# Reading a charged, greasy helical surface: a nanobody against a LysR-family regulator

How do you hold a surface that is oily and charged at once? That is the chemical problem here. The target is a LysR family transcriptional regulator from Bacillota, possibly only one domain of it, and the site is built from helices. Leucines 69, 72 and 74 offer grease, but Asp66, Arg67 and Asp73 sit among them, with Lys24 and Ser7 nearby. A binder must cover the oily parts without leaving charges unanswered.

Target sequence: MELRQLSYFTTIVNEGNISQAAKKLNISQPPLSHQMKLLEAELGVTLFERGSRHIRLTPAGKTFYDRALAILDLSQTARTELTAQKQEIQGVVRLGIISSAVDL

The binder is a nanobody, numbered here straight along its chain.

Starting design: QVQLQESGGGLVQAGGSLRLSCAASGSTFGIIGMGWYRQAPGKQRELVAAIYRGDLKVYANSVKGRFTISRDNAANTVYLQMNSLKPEDTAVYYCNVRKLVDAVKFENYWGQGTQVTVSS

In the starting model, binder Tyr52, Arg98 and Phe106 gather around target Asp73, Arg53 pairs with Asp66, and Asp102 pairs with Lys24. Structures and outcomes alike are computed: plausible as the binding effects may look, nobody has measured them. Each mutant is compared with the best design so far.

## p.Arg53Asn, p.Lys57Glu and p.Asn108Gly

With these three changes, predicted affinity increases by a large margin, and the mutant becomes the best design so far. Arg53, in CDR2, packs on target Tyr65 and Asp66 and forms a salt bridge with Asp66. Asn53 only grazes Asp66 and Arg67. Positions 57 and 108 have no steady target contact before or after. The pose shifts, and binder Ala103 now packs on Lys24. A lost salt bridge doesn't explain a gain, so the cause stays open.

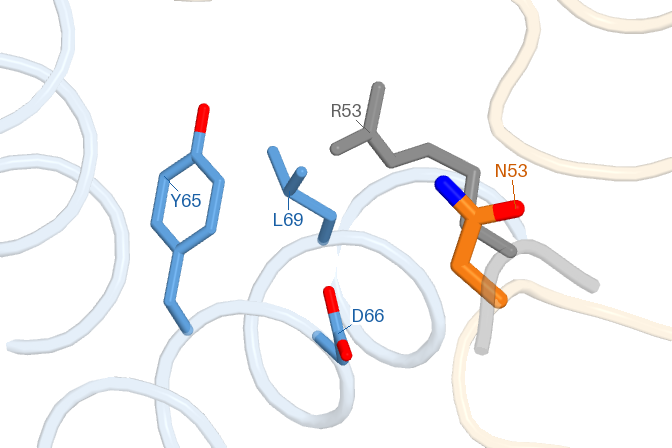
The change p.Arg53Asn, with the old side chain gray, the new one orange and target residues Tyr65, Asp66 and Leu69 blue. Here and below, any dashes link polar atoms that lie close in one sampled model; a bond that most other predictions lack is treated as absent in the text.

## p.Arg98Glu, p.Phe106Leu and p.Gly108Arg

This mutant ranks far lower, so the best design so far stands. Arg98, in CDR3, packs on target Asp73 and forms a salt bridge with it. Phe106 covers Leu69, Leu72, Asp73 and Gln76, while Gly108 touches nothing steadily. For the mutant, the model finds no placement it can trust. A likely contributor is charge: Glu98 would set a second acid near Asp73.

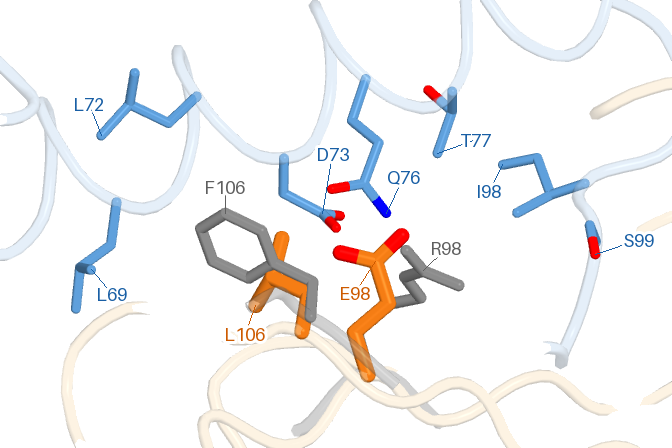
The changes p.Arg98Glu and p.Phe106Leu, laid onto the earlier design's pose, near target Leu69, Leu72, Asp73 and Gln76.

## p.Tyr52Thr, p.Asp102Ala and p.Tyr109His

Predicted binding is far weaker with this trio, and the best design so far is kept. Tyr52, in CDR2, packs on target Ala70, Asp73 and Leu74 and hydrogen-bonds to Asp73. Asp102, in CDR3, has a salt bridge with Lys24 but also lies close to the like-charged Glu15. Tyr109 has no steady contact. The mutant's binding pose is unreliable. Threonine is probably too small to replace tyrosine's broad ring, though the three changes can't be separated.

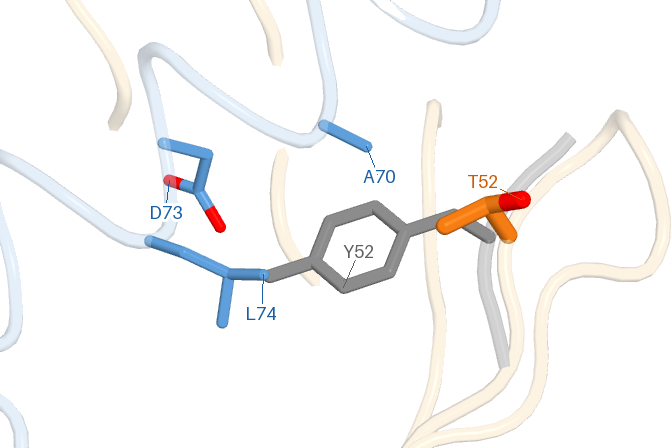
The change p.Tyr52Thr, laid onto the earlier design's pose, near target Ala70, Asp73 and Leu74.

## p.Gly54Arg, p.Leu56Arg and p.Tyr109Phe

The mutant ranks far lower and is dropped. In CDR2, the backbone of Gly54 hydrogen-bonds to target Arg67, and Leu56 lightly touches Arg67 and Ala70. Tyr109 is again away from the target. With the changes in place, no dependable pose emerges. Two new arginines near the target's own Arg67 may well repel it.

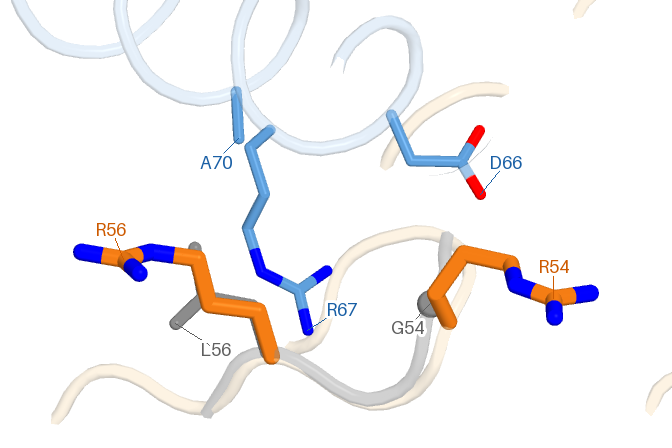
The changes p.Gly54Arg and p.Leu56Arg, laid onto the earlier design's pose, near target Asp66, Arg67 and Ala70.

## p.Val58Ile, p.Ala103Val and p.Val104Ser

Here predicted affinity increases, plainly though not hugely, and the three changes are carried forward. Val58, in CDR2, scarcely meets target Leu74, whereas Ile58 packs on it. In CDR3, Val103 keeps the packing on Lys24 but loses Ala103's contact with Thr11 and backbone hydrogen bond to Asn14. Ser104 gains a hydrogen bond to Ser7, where valine made only light contacts. The pose shifts, and Gln44 no longer packs on Gln85. Isoleucine's extra bulk plausibly helps it reach Leu74, but the gain belongs to the set.

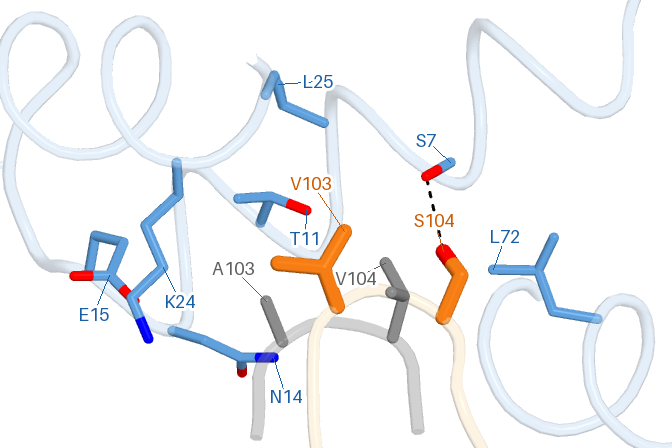
The changes p.Ala103Val and p.Val104Ser, near target Ser7, Thr11, Asn14 and Lys24.

## p.Gly54His, p.Leu56Glu and p.Phe106Arg

Predicted binding becomes far weaker, and the best design so far remains in place. Gly54 gives up a backbone hydrogen bond to target Arg67, and Leu56 its packing on that same residue. Phe106 had been packing on Leu69, Leu72, Asp73 and Gln76, with a backbone hydrogen bond to Gln76. None of the replacements has a pose worth interpreting. Arginine's charge probably suits the two leucines poorly.

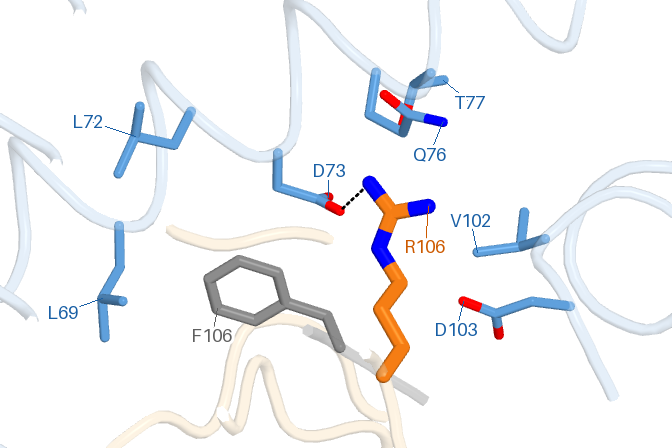
The change p.Phe106Arg, near target Leu69, Leu72, Asp73 and Gln76.

## p.Asn53Ile, p.Val101Ile and p.Ser104Thr

This mutant also ranks far lower, but its pose can be read. Ile53 keeps Asn53's packing on target Asp66 and adds Leu69. Position 101 has no steady contact either way. Thr104 loses Ser104's hydrogen bond to Ser7 and merely brushes Ser7, Thr11 and Leu25. That lost polar contact may matter, since the added grease at 53 brings no predicted benefit. The best design so far is unchanged.

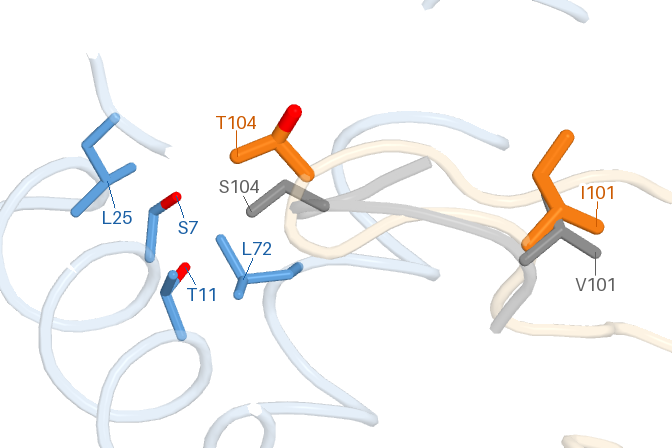
The changes p.Val101Ile and p.Ser104Thr, near target Ser7, Thr11, Leu25 and Leu72.

## p.Tyr52Lys, p.Arg98Lys and p.Phe106Asn

Predicted affinity decreases sharply, and the changes are not kept. Tyr52 and Arg98 both meet target Asp73, the first by packing and a hydrogen bond, the second by packing and a salt bridge. Phe106 covers the neighboring leucines, 69 and 72. No credible pose survives the swap. Lysine preserves the positive charge at 98, so the loss of two aromatic rings is a reasonable suspect.

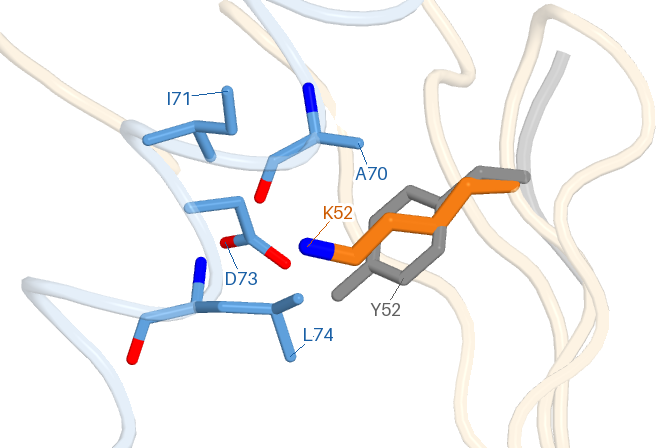
The change p.Tyr52Lys, laid onto the earlier design's pose, near target Ala70, Asp73 and Leu74.

## p.Asn53Arg, p.Gly54Gln and p.Arg98Lys

The mutant ranks far lower, yet on paper its contacts look richer. Arg53 makes a salt bridge with target Asp66 and a backbone hydrogen bond to Arg67. Gln54 keeps the backbone bond to Arg67 and adds packing and a hydrogen bond to Asp66. Lys98 retains the salt bridge with Asp73 and gains a hydrogen bond to Thr77. The pose shifts, and Gln44, Leu100 and Val103 pick up packing on Gln85, Leu69 and Thr11. These contacts don't explain the fall, a useful warning against simply counting them. The best design so far holds.

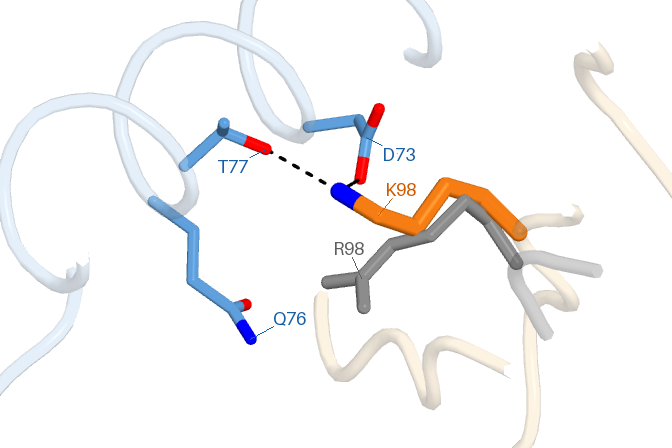
The change p.Arg98Lys, near target Asp73, Gln76 and Thr77.

## p.Ile32Leu, p.Ile58Ala and p.Ser104Leu

Predicted binding is far weaker, so the best design so far is retained. Leu32, in CDR1, keeps Ile32's packing on target Leu69 and Asp73 and adds Ala70. Ala58 loses Leu74, presumably because it is too small to reach. Leu104 trades the hydrogen bond to Ser7 for packing on Ser7 and Leu72. The pose also shifts: Tyr52 leaves Asp73 and Leu74 to pack on Ile97, and Gly54 loses its backbone bond to Arg67. New contacts from Gly30's backbone to Tyr65 and from Leu100 to Leu69 don't make up for this in the prediction.

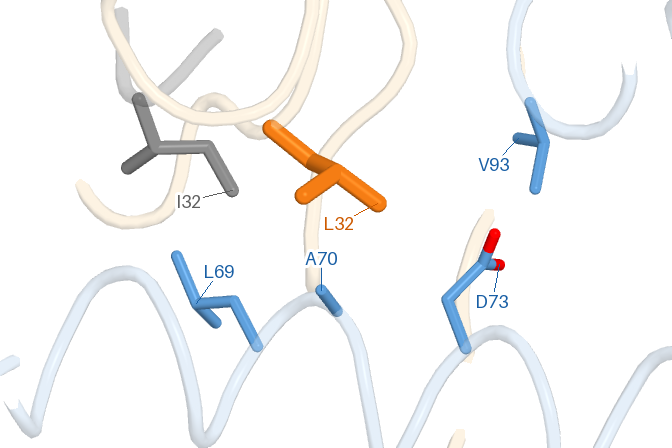
The change p.Ile32Leu, near target Leu69, Ala70, Asp73 and Val93.

## p.Ile58Val, p.Asp102Gly and p.Phe106Leu

This mutant ranks lower, by a plain margin rather than a large one, and is set aside. Val58 falls back to a light touch on target Leu74. Gly102 drops a faint contact with Lys24. Leu106 still packs on Leu72 and Asp73 and keeps the backbone hydrogen bond to Gln76, but no longer packs on Leu69 or Gln76. Leucine probably covers less surface than phenylalanine's ring. As the pose shifts, the bonds from Gly54 to Arg67 and from Ser104 to Ser7 disappear, while Gln44 packs on Gln85 and Val103 engages Asn14.

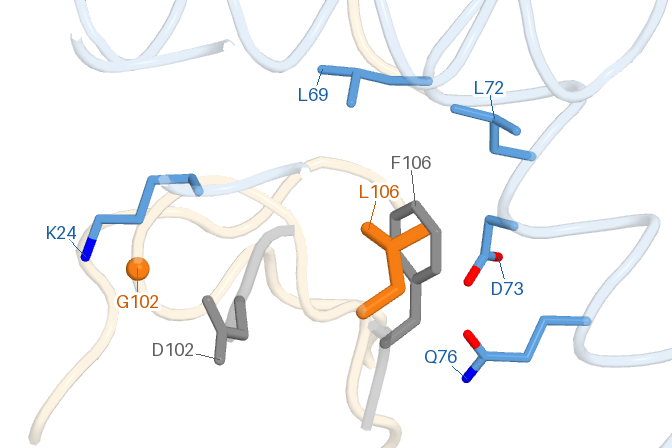
The changes p.Asp102Gly and p.Phe106Leu, near target Lys24, Leu69, Leu72, Asp73 and Gln76.

## p.Tyr52Arg, p.Asn53Arg and p.Arg98Val

Predicted affinity decreases by a large margin; nothing is carried forward. Tyr52 and Arg98 lose their established roles at target Asp73, and Asn53 its packing on Asp66. The model offers no firm pose for the replacements. Valine carries no charge to pair with Asp73, which may contribute, but two other positions change as well.

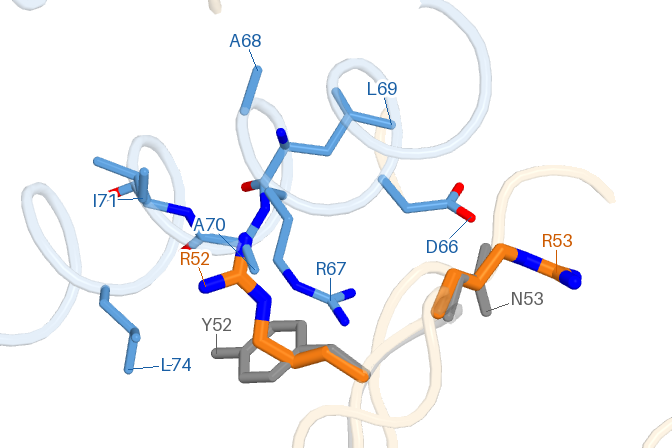
The changes p.Tyr52Arg and p.Asn53Arg, laid onto the earlier design's pose, near target Asp66, Arg67, Ala70 and Leu74.

## p.Gly54Ala, p.Asp102Asn and p.Phe106Gln

The mutant ranks far lower, and the best design so far stays put. On paper, two of these changes are small: Gly54 gains one methyl group, and Asp102, which barely meets target Lys24, loses its charge. Phe106 is the residue with broad contacts, across Leu69, Leu72, Asp73 and Gln76. The resulting pose is too uncertain to read. Glutamine's polar side chain is likely a poor match for the leucines.

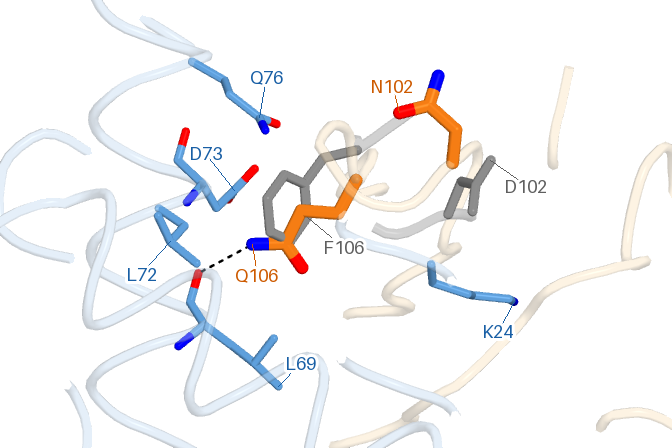
The changes p.Asp102Asn and p.Phe106Gln, near target Lys24, Leu69, Leu72, Asp73 and Gln76.

## p.Gly54Leu, p.Arg98Trp and p.Leu100Val

Predicted binding is far weaker, and these changes go no further. Gly54 supplies the backbone hydrogen bond to target Arg67, Arg98 the salt bridge with Asp73, and Leu100, in CDR3, only slight contact with Asn14 and Leu69. Where the new side chains would settle is unclear. Tryptophan is large and aromatic but uncharged, so it can't restore the salt bridge, one possible reason for the drop.

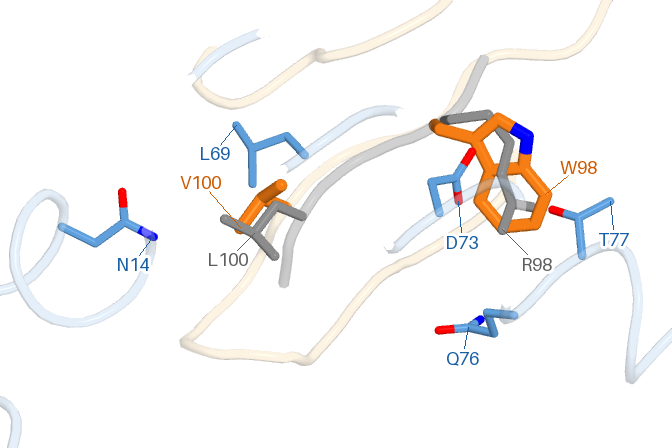
The changes p.Arg98Trp and p.Leu100Val, laid onto the earlier design's pose, near target Asn14, Leu69, Asp73 and Thr77.

## p.Tyr52Asp, p.Arg98Thr and p.Leu100Met

Again the mutant ranks far lower, leaving the best design so far as it was. Tyr52 and Arg98 both serve target Asp73, while Leu100 has little contact to lose. No convincing pose results. Asp52 would bring negative charge toward Asp73 just as Arg98's positive charge vanishes, so repulsion is a fair inference.

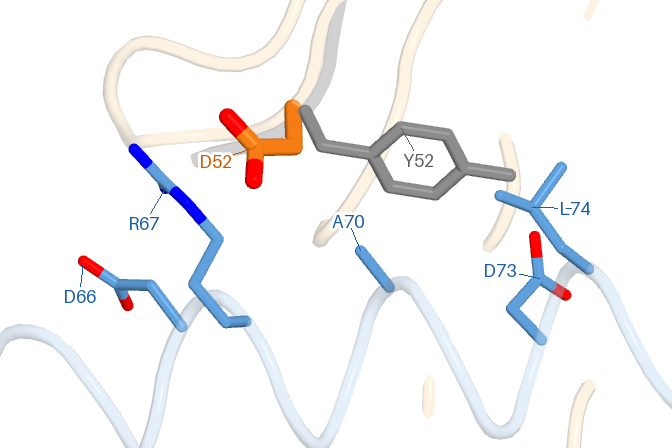
The change p.Tyr52Asp, laid onto the earlier design's pose, near target Asp66, Arg67, Ala70, Asp73 and Leu74.

## p.Gly30Asn, p.Gly33Ala and p.Tyr59Asn

This mutant ranks higher, a plain gain, and becomes the best design so far. Positions 30 and 33 lie in CDR1 and 59 in CDR2, and none has a steady target contact before or after. The one gain is elsewhere: Leu100 now packs on target Leu69. Any benefit from the changes themselves must be indirect, and the contacts don't show how it arises.

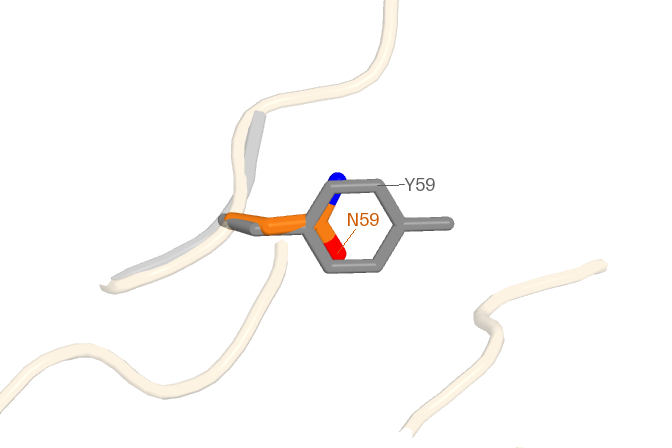
The change p.Tyr59Asn, with no target residue close enough to be drawn.

## p.Asn53Ile, p.Glu57Pro and p.Ser104Val

Predicted affinity decreases greatly, so the changes are discarded. Ile53 packs on target Asp66, where Asn53 made only light contacts. Position 57 remains without steady contact. Val104 still packs on Ser7 but loses the hydrogen bond to it and the packing on Leu72. Valine's side chain can't form hydrogen bonds, which may be part of the cost. Gly54's bond to Arg67 and Leu100's packing on Leu69 also go, while Val103 gains Thr11.

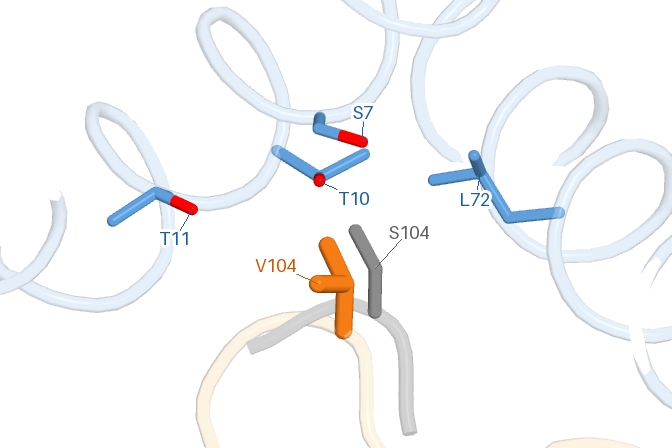
The change p.Ser104Val, near target Ser7, Thr10, Thr11 and Leu72.

## p.Gly54Glu, p.Leu100Arg and p.Phe106Val

The mutant ranks far lower and is not adopted. Leu100 and Phe106 both pack on target Leu69, and Phe106 reaches on to Leu72, Asp73 and Gln76. Gly54 holds Arg67 through its backbone. The model can't place the altered interface with confidence. A charged arginine and a smaller valine probably serve the greasy patch less well, and an acid at 54, near Arg67, brings no visible rescue.

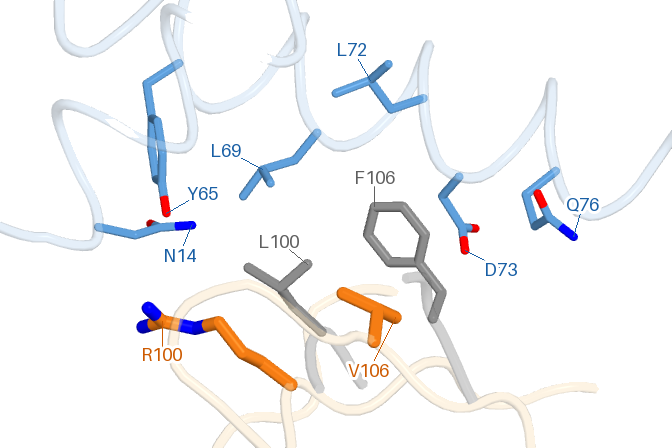
The changes p.Leu100Arg and p.Phe106Val, near target Asn14, Leu69, Leu72, Asp73 and Gln76.

## p.Leu100Ile, p.Val103Ala and p.Ser104Thr

Predicted binding is far weaker despite the modest chemistry, and the best design so far is unchanged. Ile100 only skims target Asn14 and Leu69, where Leu100 packed on Leu69. Ala103 keeps Lys24 and adds Thr11. Thr104 has a hydroxyl, as serine does, yet loses the hydrogen bond to Ser7 and the packing on Leu72; its extra methyl group may fit badly. The pose shifts, and Gln44 stops packing on Glu88.

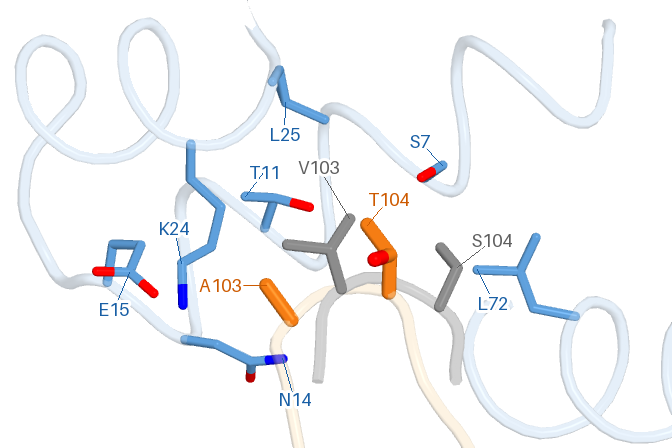
The changes p.Val103Ala and p.Ser104Thr, near target Ser7, Thr11, Asn14, Lys24 and Leu72.

## The overall best design

The best design overall is the mutant that added p.Gly30Asn, p.Gly33Ala and p.Tyr59Asn to the two earlier sets of gains. It ranks far higher than the starting design, and its modelled interface is confident.

Final design: QVQLQESGGGLVQAGGSLRLSCAASGSTFNIIAMGWYRQAPGKQRELVAAIYNGDLEINANSVKGRFTISRDNAANTVYLQMNSLKPEDTAVYYCNVRKLVDVSKFEGYWGQGTQVTVSS

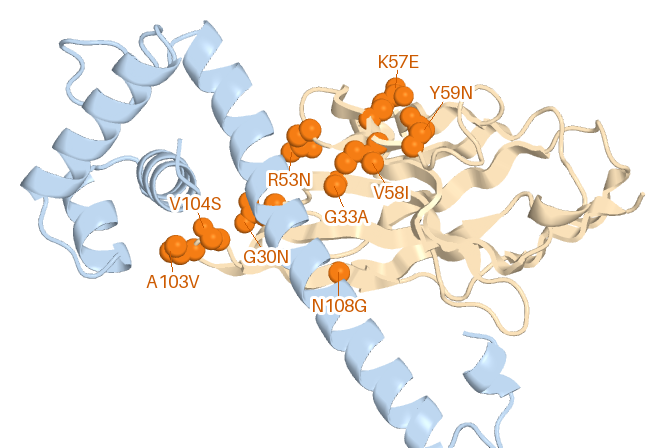
The whole final complex, with the target pale blue, the binder pale orange and the side chains that differ from the start shown as orange spheres.

## What this target wants from a binder

The predictions favor a center built around target Asp73. Tyrosine at binder position 52 packs there and hydrogen-bonds; threonine, lysine, arginine and aspartate all came with large drops. Arginine at 98 adds a salt bridge. Replacements there did badly too, even lysine, which kept that salt bridge in one readable pose, so positive charge alone may not be enough.

Around that center, the site favors grease of the right shape. Phenylalanine at 106 spans Leu69 and Leu72, and every substitute, whether polar, charged or simply smaller, ranked lower. Isoleucine at 58 packs on Leu74, where valine and alanine do less. Leucine at 100 can add Leu69, and isoleucine at 32 packs there too, although its only replacement, leucine, kept those contacts in a mutant that failed for reasons we can't separate.

The edges call for restraint. Glycine at 54 offers its backbone to Arg67, and no side chain placed there ranked well. Serine at 104 can hydrogen-bond to Ser7; threonine, valine and leucine all lost that bond. Asparagine at 53 came with a large gain, while arginine and isoleucine there came with losses, even when they added contacts. Valine at 103 packs on Lys24, but its own worth is unproven.

What to avoid, then, is acid near Asp73, extra positive charge near Arg67, and polar or undersized side chains over the leucines. Hold all of this loosely: every mutant carried three changes, so no single residue's effect was isolated, and some of the gains came from positions that never touch the target.